Biochemist: The target is the heme utilization protein HuvX from Cyanobacteriota.

Its sequence is: MTTTLKEFLEGCETLGTLRLIVTSSAAVLEARGKIEKLFYAELPKGKYANMHTEGFEFHLNMDRIIQVKFETGEAKRGNFTTYAIRFLDDKHEPALSLFLQWGKPGEYEPGQVESWETLKEKYGELWEPLPAEI

The starting nanobody, numbered sequentially like the target, is: QVQLVESGGGLVQAGGSLRLSCAASGSISSINKIGWYRQAPGKQRELVAAITNEGDVAYGDFVKGRFTISRGNAKNTVYLQMNSLSVEDTAVYYCAAGKEGMFSRKFDYWGQGTQVTVSS

This is the structural model for those sequences.
Amino acid sequence: MTTTLKEFLEGCETLGTLRLIVTSSAAVLEARGKIEKLFYAELPKGKYANMHTEGFEFHLNMDRIIQVKFETGEAKRGNFTTYAIRFLDDKHEPALSLFLQWGKPGEYEPGQVESWETLKEKYGELWEPLPAEI
Amino acid sequence: QVQLVESGGGLVQAGGSLRLSCAASGSISSINKIGWYRQAPGKQRELVAAITNEGDVAYGDFVKGRFTISRGNAKNTVYLQMNSLSVEDTAVYYCAAGKEGMFSRKFDYWGQGTQVTVSS
Repeated sequence: MTTTLKEFLEGCETLGTLRLIVTSSAAVLEARGKIEKLFYAELPKGKYANMHTEGFEFHLNMDRIIQVKFETGEAKRGNFTTYAIRFLDDKHEPALSLFLQWGKPGEYEPGQVESWETLKEKYGELWEPLPAEI
Repeated sequence: QVQLVESGGGLVQAGGSLRLSCAASGSISSINKIGWYRQAPGKQRELVAAITNEGDVAYGDFVKGRFTISRGNAKNTVYLQMNSLSVEDTAVYYCAAGKEGMFSRKFDYWGQGTQVTVSS
């Protein structure tokens, strides 16, 4: 099933607490928060999904994202599964990654992994967003 | 000093429409955006819509295409057309004006608010 990033990100509100990760060639920025209370702006550079939190601002140019990918992995410390959603740019590089935030290693909020799996089943492991309207 | 005066609030049945107006006056040459926030009892204030002097627009996620922000003939008046209203839209709606661009959370001036009540 294919949808817009606008509708998908609103579905990500079910995922609870996340690590939001932005990586460049020289830096990694990680922030902790939930996807919630989004607003959408159309600007000359593109259509943005936006969120203000107490600790950070989030502004994603949705027109620059060509694919969304669900990934599982193995945590570097300890033997437990990590759960991620990658937002890929036109070079197929992650522009934004969302990881389910654990408390103790391998311990996720009640229902959090199930919500991640529900979104993956609904949209597929790898899919392409439709153009958004705001 | 900038003053913001809201009008157009009131009681409307679910499914109905209202048009809110915000008139800005005073030292308005420094204003770069005007927008609307709303607050229901016991809830945090949330962005409804904003428009810049250049015509860029933003909407909160709950709007879902139901509301449209626009400018009047004079740049100091902004409208919010609200369609397909539901009881969840019941709130006090505040006009706000800011000197910064659309990504900034800062609004420098606030109106007194106008009540919108949607009955089932």

Structural biologist: Every structure and every effect on binding that we discuss is computed, not measured.

Biochemist: The first step is A58W, in the binder's CDR2. What happens?

Structural biologist: It is expected to hurt badly. The alanine rests against target A41, whereas the tryptophan variant cannot be placed reliably on the target. I infer that a space suited to a methyl group has no room for an indole ring. The starting design remains the parent sequence.

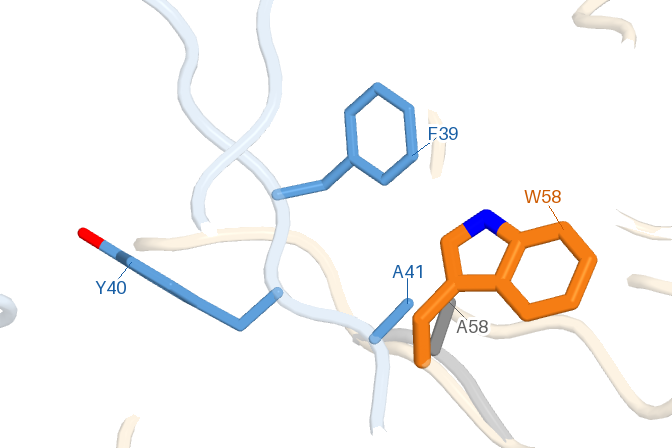
A58W laid onto the earlier design's pose, with the old side chain gray, the new one orange and target F39, Y40 and A41 blue. Each close-up shows one of several predicted models, with close polar atoms joined by dashes; only those that persist from model to model count as bonds in the text.

Biochemist: What about D56W, in the same loop?

Structural biologist: That swap is predicted to be harmless, but no improvement, so it is not kept. The aspartate touches target L43, and tryptophan extends that contact to E42 and P44. Covering more of the target does not by itself improve the prediction.

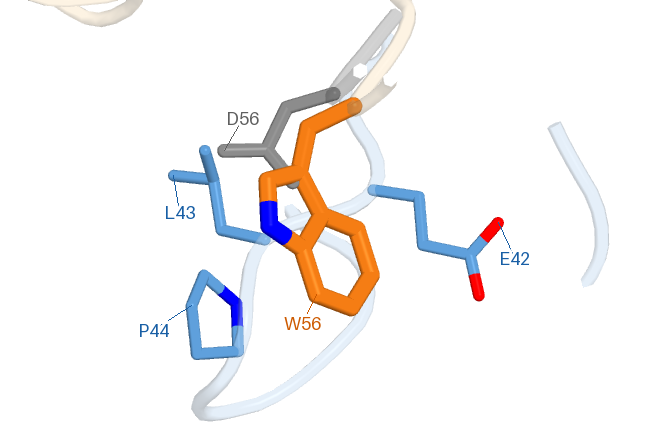
D56W beside target E42, L43 and P44.

Biochemist: How does F103I fare, in CDR3?

Structural biologist: It is a poorer predicted binder. The phenylalanine sits among target L43, Y48, N50 and H59, and its backbone hydrogen-bonds to H52. With isoleucine, no trustworthy arrangement of the complex emerges. Both residues are hydrophobic, so the trouble may be shape, since isoleucine branches right beside the backbone.

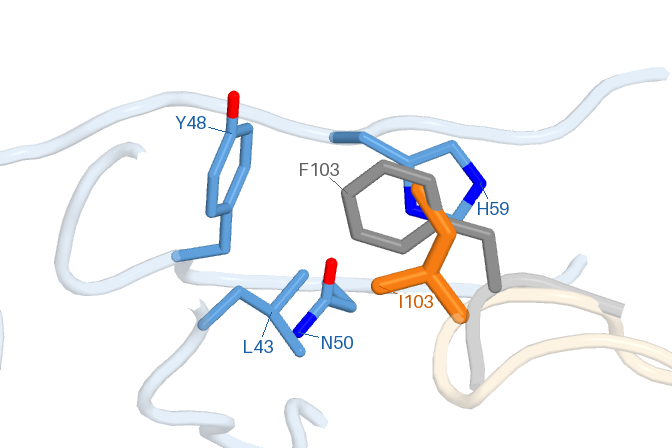
F103I with target L43, Y48, N50 and H59.

Biochemist: And F103Y?

Structural biologist: This is predicted to be very harmful, and phenylalanine stays. Tyrosine adds only a hydroxyl, yet the binder's placement becomes uncertain. Perhaps the site around target L43 and H59 cannot take the extra length, or buries the polar tip without a partner.

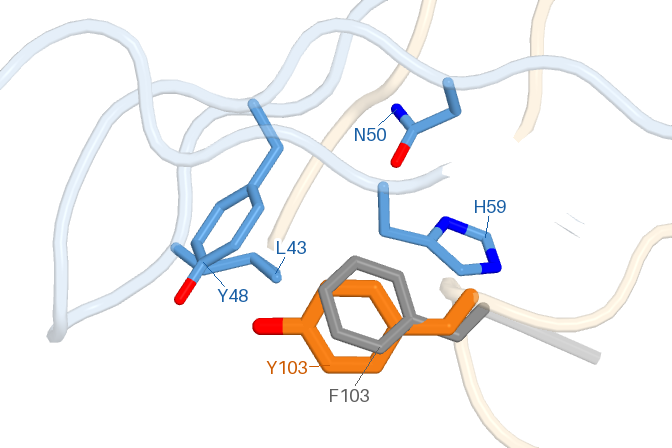
F103Y with target L43, Y48, N50 and H59.

Biochemist: What does F103L do?

Structural biologist: It is expected to help, and it enters the parent sequence. Leucine keeps the contacts with target L43 and H59 and the backbone hydrogen bond to H52, while giving up Y48 and N50. Taken together, the swaps here suggest that the site prefers a compact hydrophobic side chain that branches farther out than isoleucine does.

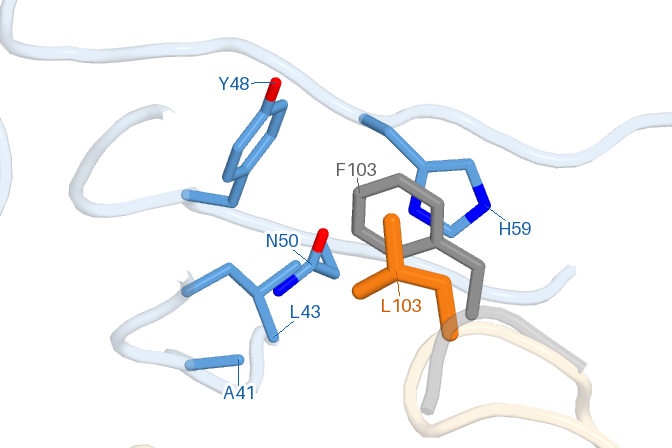
F103L among target A41, L43, Y48, N50 and H59.

Biochemist: With L103 in the binder, what comes of A58L?

Structural biologist: A far poorer predicted binder. Alanine's contact with target A41 gives way to a complex with no dependable geometry. The binder's flanking V57 and Y59 pair their backbones with target E42 and Y40, and a bulky residue between them could push the two chains apart.

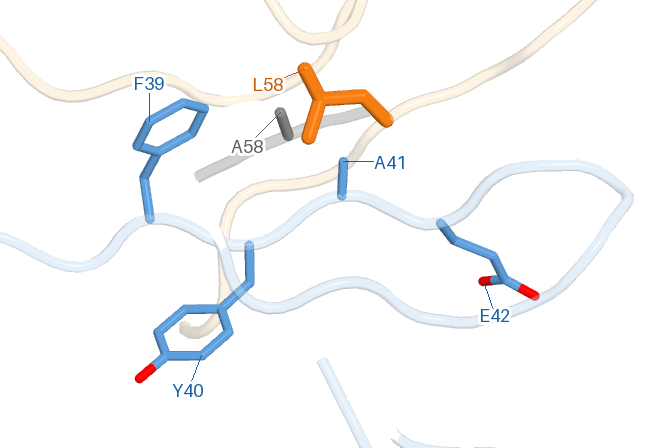
A58L near target F39, Y40, A41 and E42.

Biochemist: How about R105V, in CDR3?

Structural biologist: The swap is predicted to be harmful. Arginine lies against target H52, hydrogen-bonds to the backbone of T53 and forms a salt bridge with E57. Valine retains H52 and adds target F39, but its short, nonpolar side chain can make neither polar interaction. The new packing apparently falls short of replacing them.

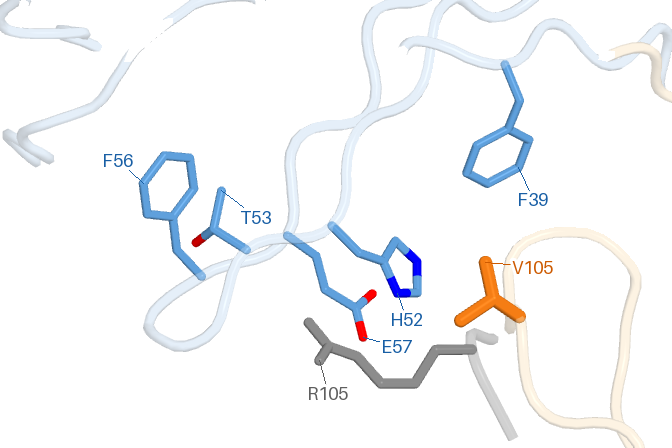
R105V with target F39, H52, T53, F56 and E57.

Biochemist: Back in CDR2, what is the outcome of A58Y?

Structural biologist: It is expected to hurt severely. Where alanine fits against target A41, tyrosine leaves the binder without a credible docking position. Tryptophan, leucine and tyrosine differ in chemistry but are all much larger than alanine, which points to crowding.

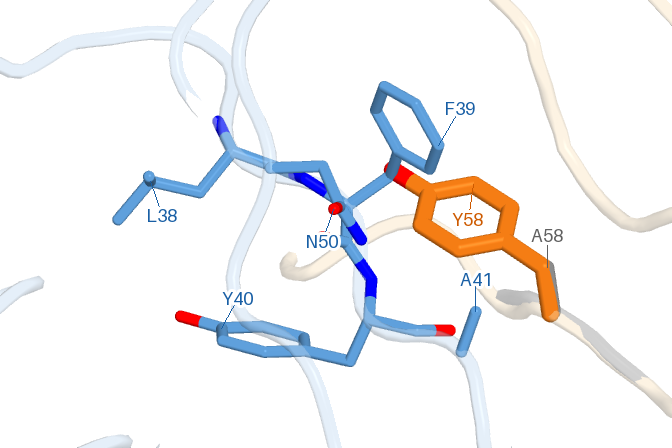
A58Y laid onto the earlier design's pose, with target L38, F39, Y40, A41 and N50.

Biochemist: The next step is S104T, in CDR3. How does it compare?

Structural biologist: It gives a much poorer predicted binder. Serine only grazes target H52, and the threonine variant has no well-defined placement. So faint a contact doesn't explain so large an effect, though the added methyl might disturb the loop's shape.

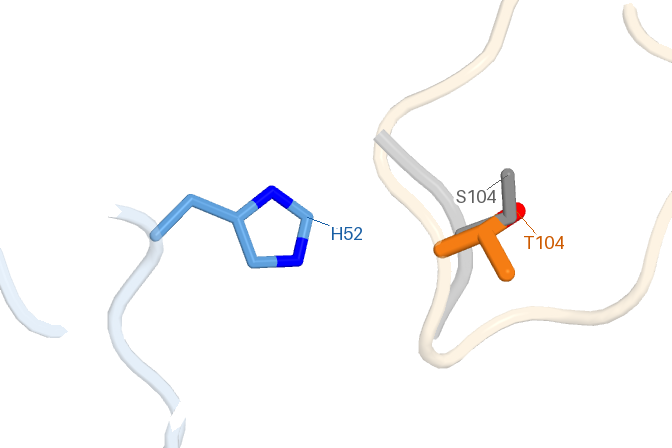
S104T beside target H52.

Biochemist: What about Y59V, in CDR2?

Structural biologist: That is expected to hurt. Tyrosine and valine both make the main-chain hydrogen bond with target Y40, so the contacts leave the decline unexplained. The tyrosine does reach target I134 in the starting complex, but that contact is not evident in the current parent sequence.

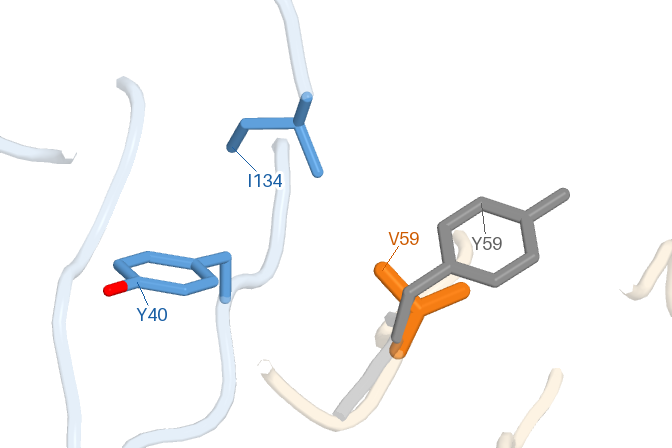
Y59V with target Y40 and I134.

Biochemist: And Y59N at the same position?

Structural biologist: It too is predicted to be harmful, so tyrosine stays. The backbone bond to target Y40 survives again. Elsewhere, binder L103 gains contact with target Y48, and the binder's framework residue Q44 loses its hydrogen bond to target K37. Since neither a small hydrophobic nor a small polar residue matches tyrosine, the large ring may help seat this segment.

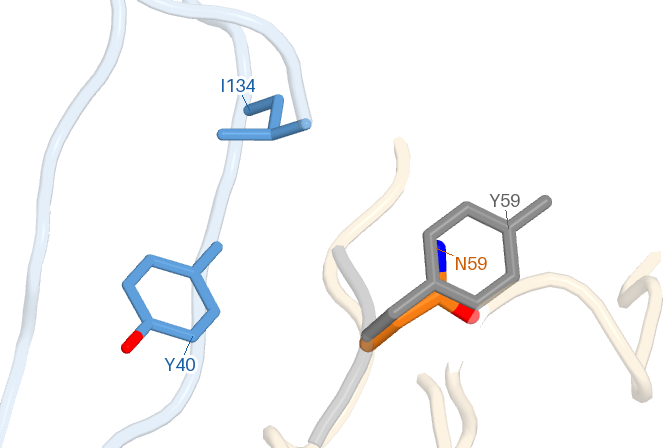
Y59N with target Y40 and I134.

Biochemist: What follows from V57A, also in CDR2?

Structural biologist: The result is a poorer predicted binder. Alanine preserves the backbone pairing with target E42, while binder R105 loses its salt bridge to target E57. Valine favors an extended backbone more than alanine does, so it may hold this stretch in shape for pairing.

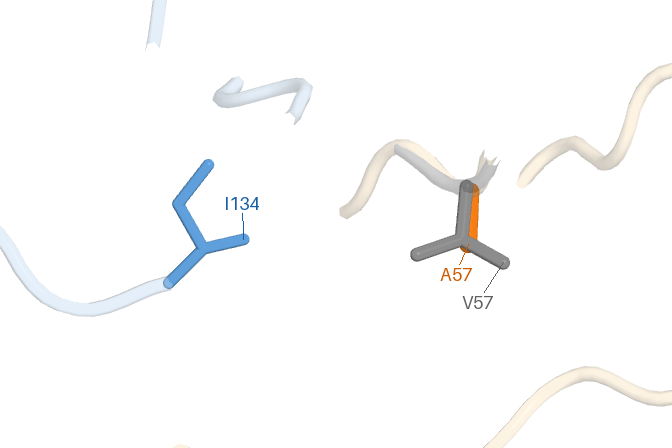
V57A shown with target I134.

Biochemist: Turning to CDR3, how does M102D do?

Structural biologist: It is predicted to be highly harmful. Methionine leans on target L43, and with aspartate the complex can no longer be modelled with confidence. A likely reason is the cost of taking a charged group out of water and setting it against a hydrophobic side chain.

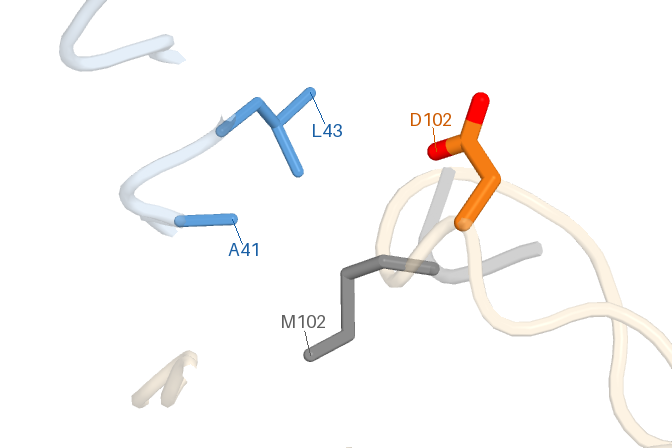
M102D near target A41 and L43.

Biochemist: And M102I?

Structural biologist: It is expected to hurt, though less than aspartate. Isoleucine keeps target L43 and adds A41. However, binder D56 loses its contact with L43, and binder R105 trades its polar links to target T53 and E57 for packing against F39. Hydrophobicity alone seems insufficient here, and flexible methionine may fit with less disturbance to its neighbors.

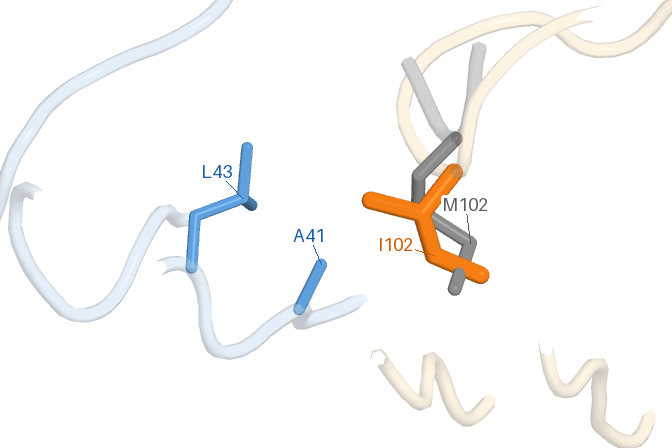
M102I near target A41 and L43.

Biochemist: What is the prediction for S104F, in the same loop?

Structural biologist: A far poorer predicted binder, so serine is retained. Its light brush with target H52 is replaced by a placement too uncertain to interpret. With threonine and phenylalanine both disfavored, I suspect that the loop needs a very small residue here, or serine in particular.

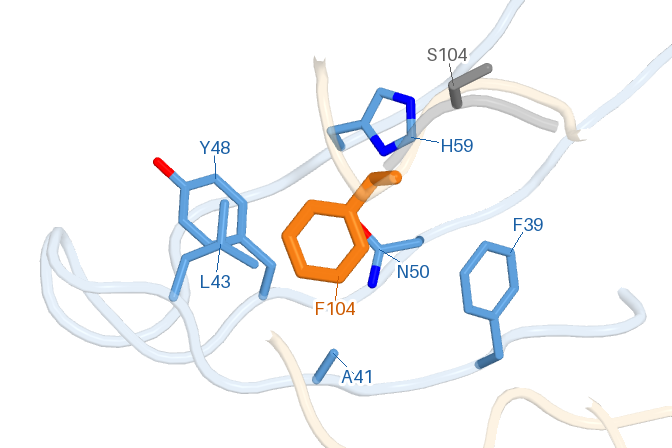
S104F with target F39, A41, L43, Y48, N50 and H59.

Biochemist: How does D56Y turn out, in CDR2?

Structural biologist: It is predicted to be helpful and joins L103 in the parent sequence. Aspartate meets only target L43, while tyrosine spreads across E42, L43 and P44. The binder's framework residue D61 shifts its packing from target Y40 to K37, and binder R105 loses the salt bridge to target E57. Tryptophan reaches the same patch without benefit, albeit in an earlier parent sequence, so tyrosine's size or hydroxyl may suit it better.

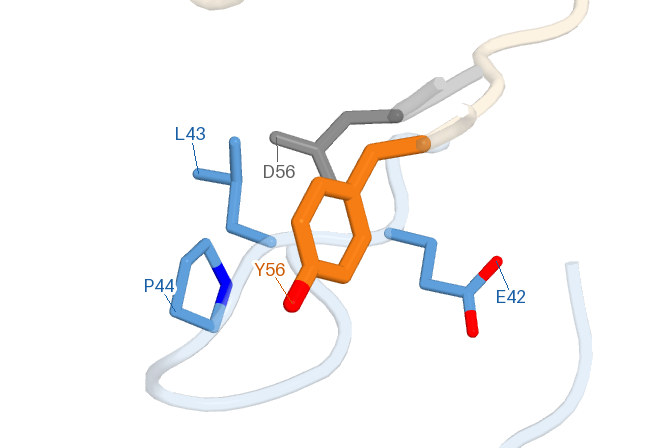
D56Y beside target E42, L43 and P44.

Biochemist: On that background, what does A58G do?

Structural biologist: It makes a better predicted binder and is carried forward. Alanine presses on target A41, whereas glycine only skims F39, Y40 and A41. Around it, binder V57 gains another hydrogen bond through its backbone to target E42, binder D61 regains target Y40, and binder M102 reaches target F39. Binder L103 does lose its backbone bond to target H52. Removing the methyl plausibly lets the chains settle closer, which fits the harm predicted for every larger residue tried here.

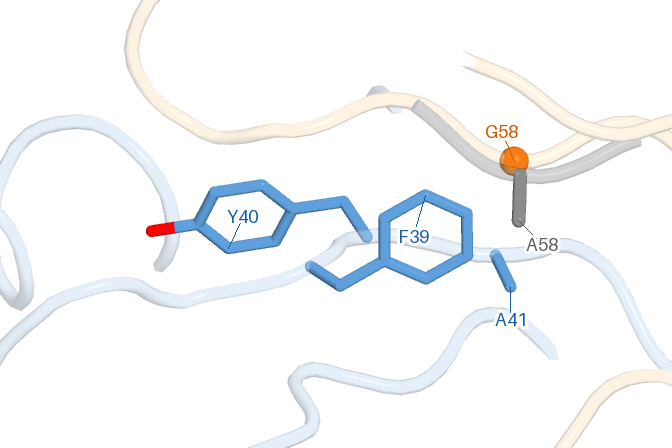
A58G facing target F39, Y40 and A41.

Biochemist: What about Y56R, in the same loop?

Structural biologist: That swap is expected to hurt, and tyrosine stays. Arginine touches the same target residues, E42, L43 and P44, but forms no salt bridge with the glutamate. The contacts alone don't account for the difference, though a flexible, charged chain may cost more to hold in place than a rigid ring.

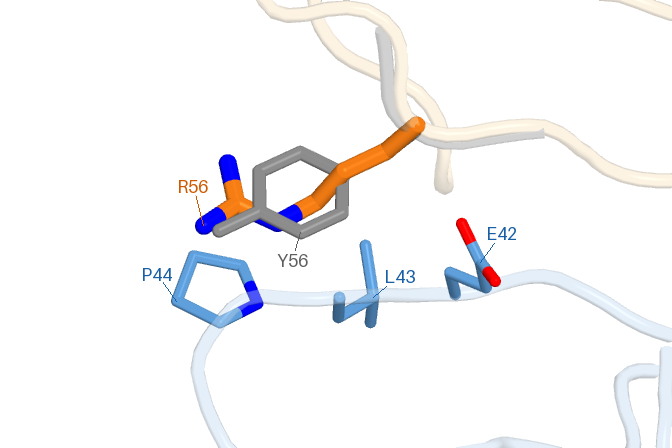
Y56R beside target E42, L43 and P44.

Biochemist: Which design ranks highest overall?

Structural biologist: The one carrying D56Y/A58G/F103L. It is a far better predicted binder than the start, and its interface is modelled with moderate confidence.

Its sequence is: QVQLVESGGGLVQAGGSLRLSCAASGSISSINKIGWYRQAPGKQRELVAAITNEGYVGYGDFVKGRFTISRGNAKNTVYLQMNSLSVEDTAVYYCAAGKEGMLSRKFDYWGQGTQVTVSS

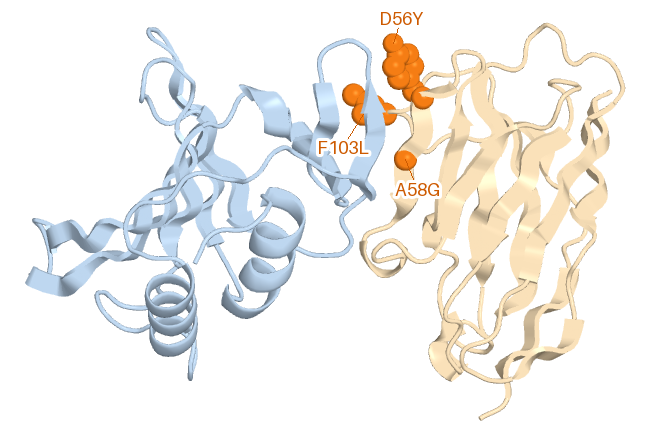
The whole final complex, with the target pale blue, the binder pale orange and the side chains changed by D56Y/A58G/F103L as orange spheres.

Biochemist: So what does this target want from a binder?

Structural biologist: The predictions favor a binder that lays its backbone along the target from L38 to E42. Binder V57, Y59 and D61 pair with target E42, Y40 and L38, respectively. Side chains matter even there, with valine preferred at 57 and tyrosine at 59, where it meets target I134. Glycine does best at binder position 58, and tyrosine at 56 covers target E42 through P44. The framework also contributes L47 against target F39 and a salt bridge from K64 to target E10, although no swap tests these or D61.

In CDR3, the predictions favor flexible, hydrophobic methionine at 102 and leucine at 103, both against target L43, followed by serine at 104 and arginine at 105. That arginine rests on target H52, and its salt bridge appears dispensable, since the top design lacks it.

They argue against bulk at binder position 58, anything larger than serine at 104, aspartate at 102, isoleucine at 102 or 103, tyrosine at 103 and arginine at 56, and against shortening the side chains at 57, 59 or 105. On this surface, a well-fitting shape is expected to help more than extra contacts alone.